The surface this nanobody covers is largely helical, with a patch of hydrophobic side chains bordered by acidic and basic ones. It belongs to an ANR family transcriptional regulator from Yersinia intermedia. The structures and binding effects described here are a prediction model's plausible guesses, and none has been measured.

Target sequence: MPESECDWWTSDYVALATQAAEKEQAGAWEEAFLQWDLAANSALLDMNRAWAQGRARFCRKRHAVLLRQAMYQQGRLHPVVM

Starting nanobody: DVQLVESGGGLVQPGGSLRLSCAASGDTSGIDLMGWYRQAPGKQRELVATISSGSTAVYADSVKGRFTISRDNAKNTVYLQMNSLRPEDTAVYYCNAKYYLADDSVKQYWGQGTLVTVSS

Co-folded model of the target and the binder:
């Protein structure tokens, strides 16, 4: 079978990426980060792995921004000036 | 670089419990994820559990409700509490640490593996 279609026929990547996208759409950024990492681990195609890793990093960054904003509101951090 | 040292594997009867530990040393300040993977003879390595620095965890379906991952950030150590062990849990268990880098790449480190055998 062509390797370019392996992820379509293996339900692990598609199912995991779907779960990750659902967490991302729900704004559950840290969970989405972990679920995208899980999808990346299961990917057989480089294109899918790169996509999932990019989404994971986006979700991780989104979570870090929100966490920093929450800590600022509590007086525990100064804002990043950049 | 990061070094990962695993411990806690062994032989246990079905229904028993084990607790695995993995201590990270070296340049540990940037680790985004730590986790446990396992590889049984003749099978591909599979995820068991992964945990973020904020202690959010995900589990493989086959271990949900039986295994618990936790971490001690002060010690840079991750644990896997394995309860209700079954013969199909027999595998070499590997600790993993991951950095998500700014250039879209992921750098990861692996431990040496610790053998868990579940048998009568």

Numbering runs sequentially along each chain, without an antibody numbering scheme. Every mutation is in the binder, and each variant is built on and compared with the running best, initially the starting design.

## Positions 52 and 101

What happens with Ser52 to Arg in CDR2 and Leu101 to Tyr in CDR3? Predicted affinity decreases sharply, and the pair is dropped. Ser52 hydrogen-bonds to the target's Glu30, while Leu101 only grazes its Arg57. The variant has no reliable pose. Arginine may be too long for the serine's spot, but either mutation could be responsible.

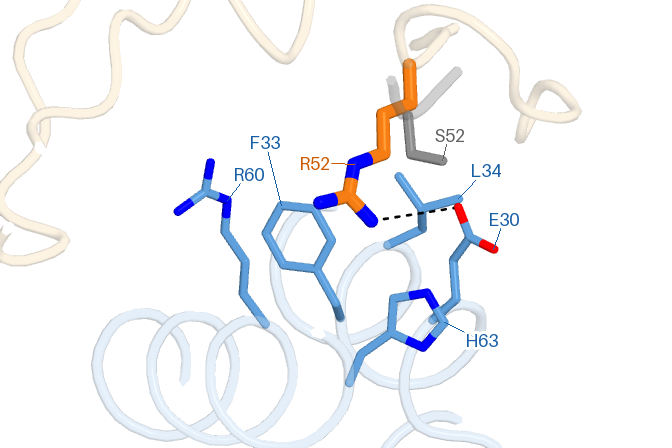
Ser52 to Arg near the target's Glu30, Phe33 and Leu34, with the old side chain gray, the new one orange and target residues blue. The close-ups each come from a single predicted structure, whose polar contacts are dashed; the text goes by what most predictions agree on, which may be fewer bonds.

## Positions 56 and 99

How do Thr56 to Val in CDR2 and Tyr99 to Val in CDR3 fare? The variant is a better predicted binder and becomes the running best. Val56 gives up threonine's hydrogen bond to the target's Glu30, still lies against Glu30 and Glu31, and reaches Leu34, as the binder's Ser52 now does too. Position 99 has no lasting target contact either way. Extra hydrophobic packing may help, though the two mutations cannot be separated.

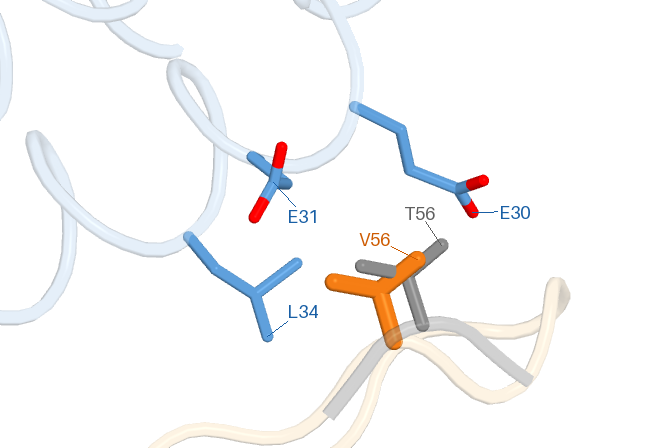
Thr56 to Val beside the target's Glu30, Glu31 and Leu34.

## Positions 98 and 106

What about Lys98 to Phe with Val106 to Lys, both in CDR3? Together they are predicted to destabilize the complex greatly, and are discarded. Lys98 forms a salt bridge with the target's Asp37 and a hydrogen bond with Asn41, and Val106 rests on its Gln53. No convincing pose remains. Phenylalanine can make neither of lysine's bonds, which is a plausible cause, although the new Lys106 may contribute.

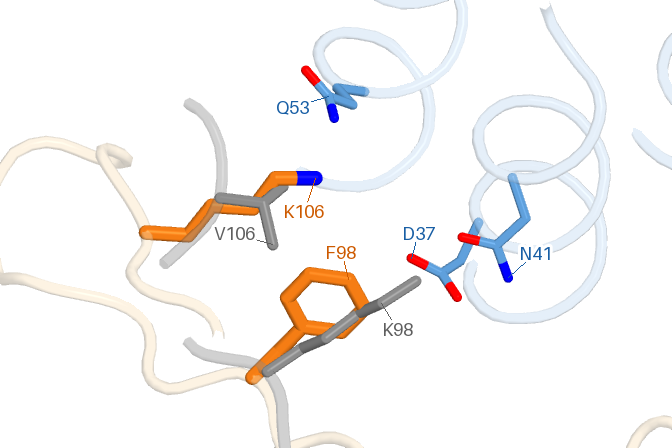
Lys98 to Phe and Val106 to Lys, laid onto the earlier pose, with the target's Asp37, Asn41 and Gln53.

## Positions 32 and 105

Where do Asp32 to Trp in CDR1 and Ser105 to Gly in CDR3 lead? The modelled interface deteriorates badly, so neither is kept. Asp32 touches the target's Phe33 and pairs with its Arg60, whereas Ser105 has no stable contact. The variant cannot be placed with confidence. Tryptophan removes a charge and adds bulk, but glycine could also loosen CDR3.

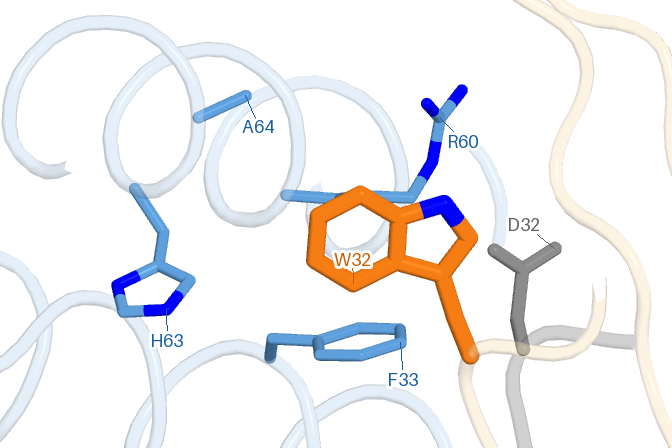
Asp32 to Trp near the target's Phe33 and Arg60.

## Arginine at 100

How does Tyr100 to Arg, in CDR3, turn out? This is a far poorer predicted binder and is set aside. The tyrosine contacts the target's Phe33, Asp37, Gln53, Ala56 and Arg57, with a hydrogen bond to Asp37. Arginine yields no dependable pose, perhaps because it replaces a flat ring with a flexible, positive side chain near the target's own arginines.

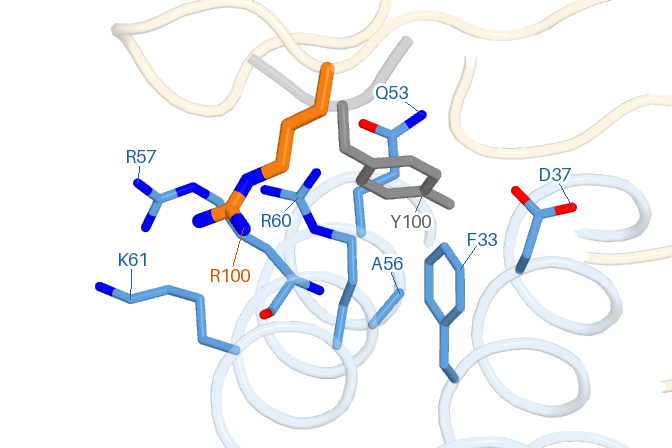
Tyr100 to Arg, laid onto the earlier pose, among the target's Phe33, Asp37, Arg57 and Arg60.

## Alanine at 58

What does Val58 to Ala do in CDR2? Predicted affinity increases, making this the running best. Both side chains touch the target's Leu34, so the differences lie elsewhere. The binder's Leu47 gains the target's Asn41, and its Thr50 meets Leu34. The binder's Tyr100 trades packing against Asp37, Gln53 and Ala56 for Arg60. The smaller residue seems to let the nanobody settle differently.

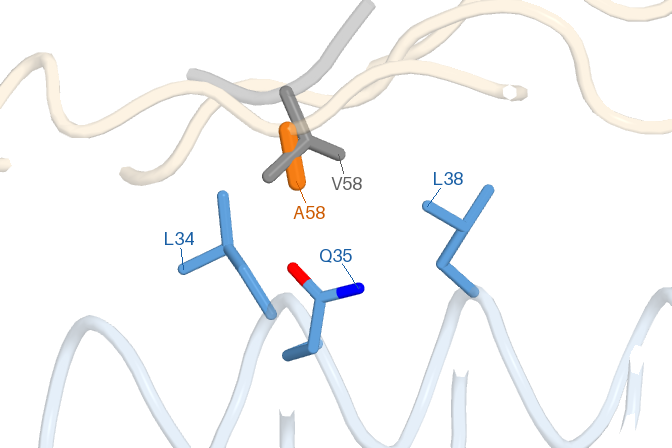
Val58 to Ala facing the target's Leu34, Gln35 and Leu38.

## Proline at 102

Does Ala102 to Pro in CDR3 matter? Predicted affinity is about the same, and alanine stays. Neither residue holds a contact with the target, and the loop apparently accepts proline's rigid backbone.

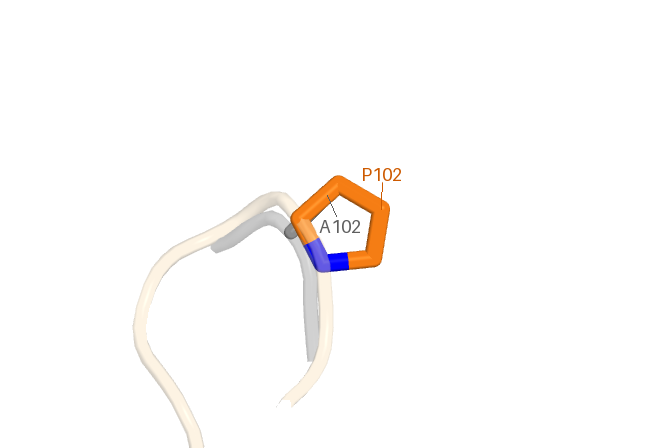
Ala102 to Pro, with no target residue close enough to draw.

## Threonine at 54

What comes of Gly54 to Thr in CDR2? The modelled interface is no better or worse overall, so glycine remains. Its backbone already hydrogen-bonds to the target's Glu30. Threonine also bonds to Glu30 and adds some packing, evidently to little effect.

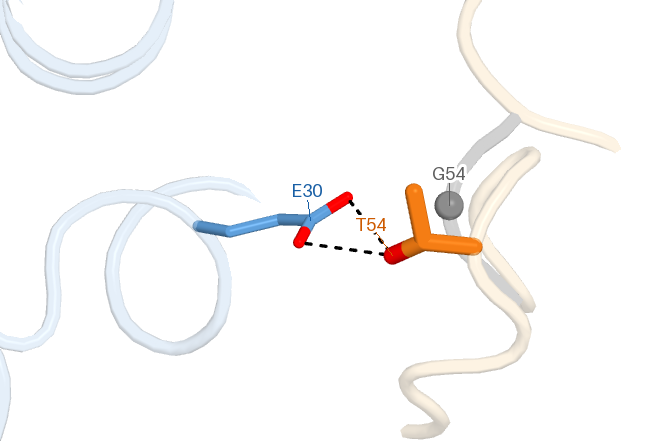
Gly54 to Thr next to the target's Glu30.

## Threonine at 34

How does the complex respond to Met34 to Thr in CDR1? The mutation is predicted to stabilize it and joins the running best. Neither side chain steadily touches the target. Elsewhere, the binder's Leu47 gains contact with the target's Asp37, while the binder's Tyr37 loses its hydrogen bond to Asn41. The effect is presumably indirect, and these contacts do not explain it.

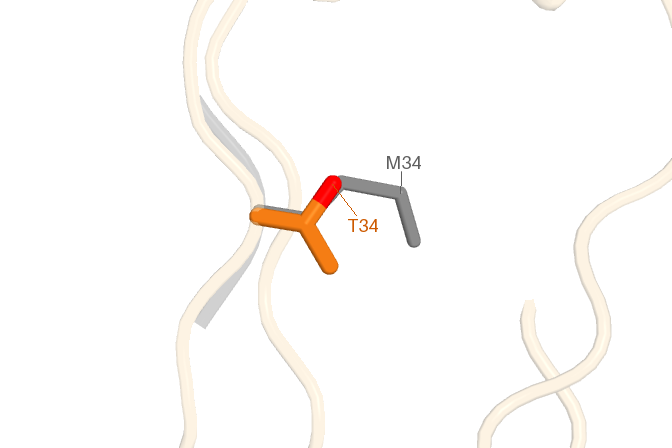
Met34 to Thr, with no target residue within drawing range.

## Glycine at 100

What follows from Tyr100 to Gly? Predicted affinity decreases steeply, and tyrosine is retained. By now its ring lies against the target's Phe33, Arg57 and Arg60. Glycine leaves no side chain to fill that space, a likely reason that no trustworthy pose emerges.

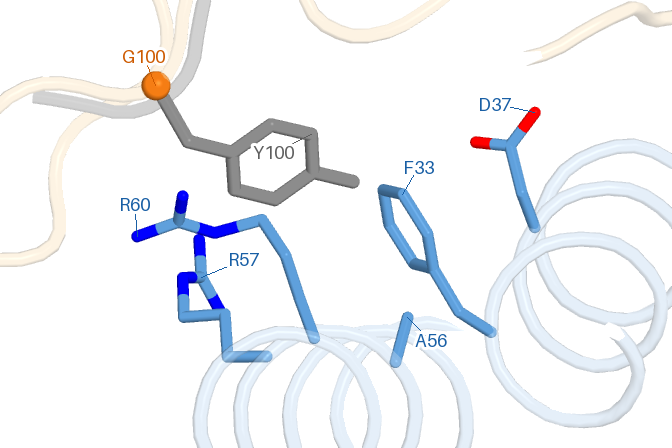
Tyr100 to Gly, laid onto the earlier pose, with the target's Phe33, Arg57 and Arg60.

## Valine at 100

And Tyr100 to Val? The variant is a much poorer predicted binder and is not kept. Its pose is again uncertain. Valine is hydrophobic, but probably too short to span the target's Phe33, Arg57 and Arg60 as the ring does.

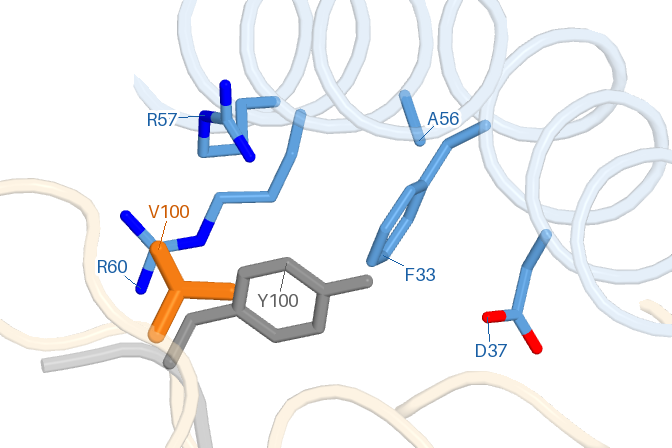
Tyr100 to Val near the target's Phe33, Arg57 and Arg60.

## Isoleucine at 58

What is the effect of Ala58 to Ile? The modelled interface deteriorates, so alanine stays. Isoleucine touches the target's Leu34 and Leu38, as alanine now does. However, the binder's Leu47 loses the target's Asp37 and Asn41, and its Tyr100 loses Arg60. Gains elsewhere, including the hydrogen bond from the binder's Tyr37 to Asn41, apparently fail to compensate. The branched side chain may shift the nanobody's seating.

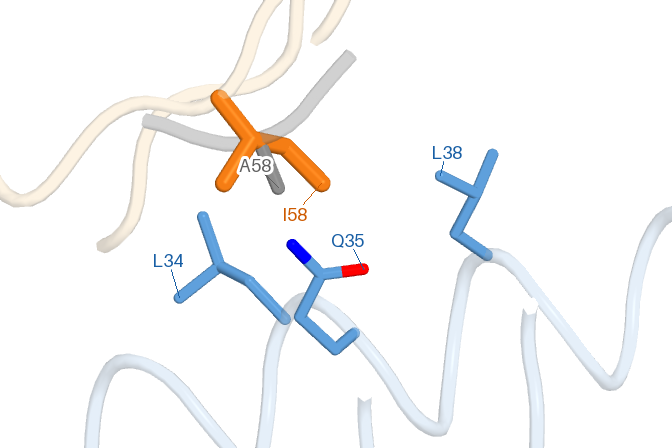
Ala58 to Ile against the target's Leu34 and Leu38.

## Phenylalanine at 100

How does Tyr100 to Phe compare? Predicted affinity barely moves, and the running best is unchanged. Phenylalanine keeps the packing on the target's Phe33, Arg57 and Arg60 and adds a backbone hydrogen bond to Arg60. Beside the arginine, glycine and valine results, this suggests that the aromatic ring matters and the hydroxyl is dispensable.

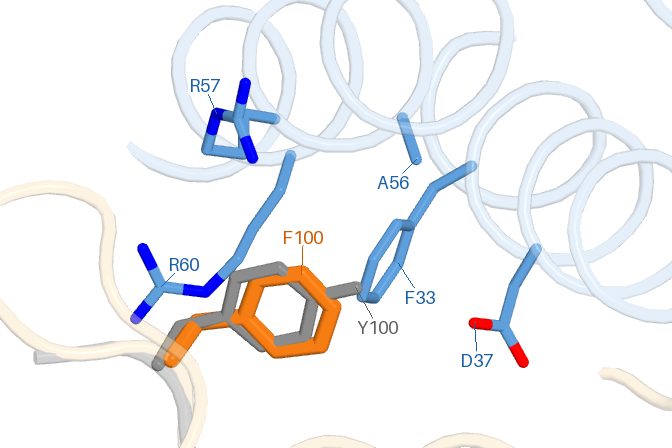
Tyr100 to Phe among the target's Phe33, Arg57 and Arg60.

## Valine at 58

What if Ala58 to Val restores the starting residue? It is predicted to destabilize the complex severely, and is rejected. Valine contacts the target's Leu34 but not Leu38. The binder's Leu47 again loses the target's Asp37 and Asn41, and its Asp104 loses a salt bridge to Lys61, though its Tyr37 and Lys98 regain hydrogen bonds to Asn41. Valine costs more than the larger isoleucine, so size alone is not the explanation. Both branch close to the backbone, which may hinder the fit.

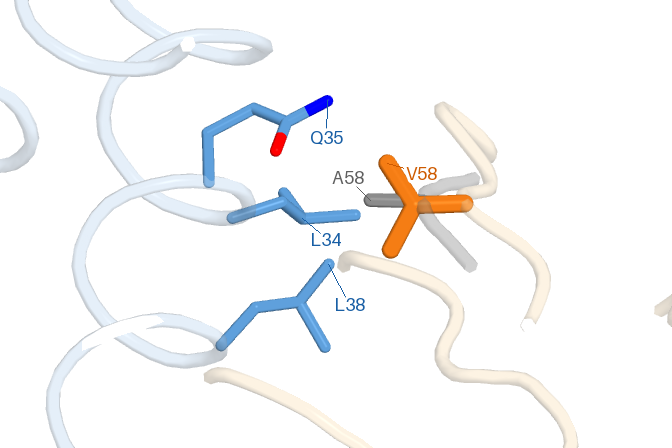
Ala58 to Val beside the target's Leu34 and Leu38.

## Serine at 57

What does Ala57 to Ser in CDR2 bring? The variant is a comparable predicted binder and is not adopted. Either residue merely brushes the target's Leu34, so the added hydroxyl seems to have little to do.

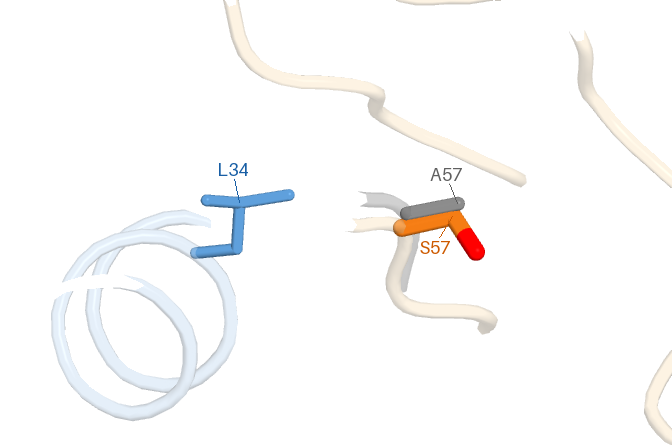
Ala57 to Ser near the target's Leu34.

## Valine at 32

How does Asp32 to Val play out? Predicted affinity decreases, and aspartate is kept. Valine still touches the target's Phe33 but loses both the packing and the salt bridge with Arg60, while the binder's Tyr100 slips off the target's Arg57. Hydrogen bonds appear from the binder's Tyr37 to Asn41 and its Asp61 to Gln19, yet the missing charge pair probably outweighs them.

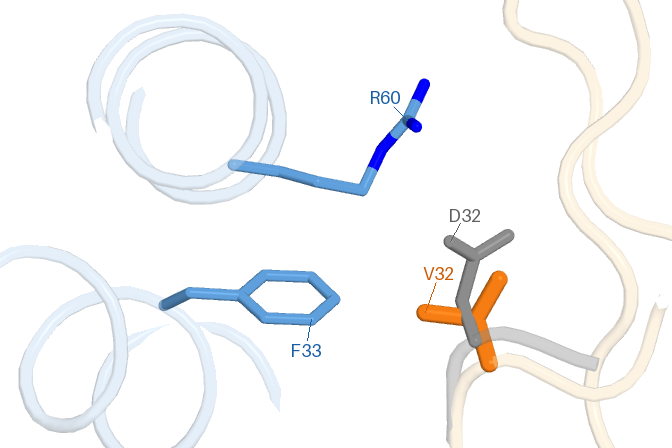
Asp32 to Val with the target's Phe33 and Arg60.

## What this target wants

The overall best design carries Met34 to Thr, Thr56 to Val, Val58 to Ala and Tyr99 to Val. It is a far better predicted binder than the start, with a confidently modelled interface.

Final nanobody: DVQLVESGGGLVQPGGSLRLSCAASGDTSGIDLTGWYRQAPGKQRELVATISSGSVAAYADSVKGRFTISRDNAKNTVYLQMNSLRPEDTAVYYCNAKVYLADDSVKQYWGQGTLVTVSS

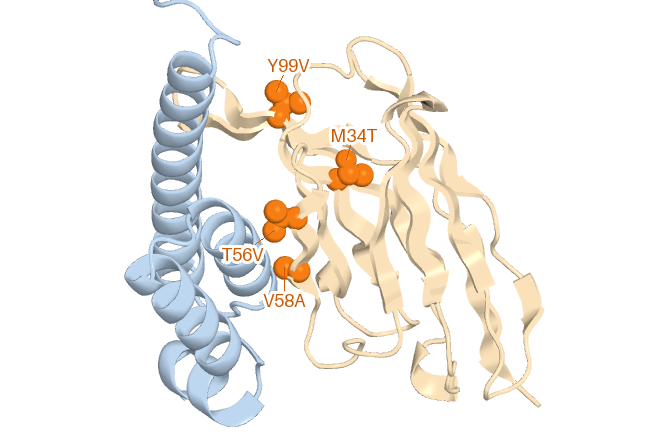
The final complex, with the target pale blue, the binder pale orange and the side chains that differ from the start as orange spheres.

The predictions favor an aromatic ring at binder position 100 against the target's Phe33, Arg57 and Arg60, and aspartate at 32 to pair with Arg60. Over the target's Leu34 and Leu38, they favor a small alanine at 58, alongside the binder's Leu33, Leu47 and Thr50. Threonine at 34 helps without a steady contact of its own.

Support is weaker for Val56 and Val99, which arrived together, and for Ser52 at the target's Glu30 and Lys98 at its Asp37, which were only replaced in double mutations. The salt bridge from the binder's Asp104 to the target's Lys61 is untested by mutation.

The predictions argue against arginine, glycine or valine at 100, valine or isoleucine at 58, and removing the negative charge at 32. The mutations tried at 54, 57 and 102 make little predicted difference.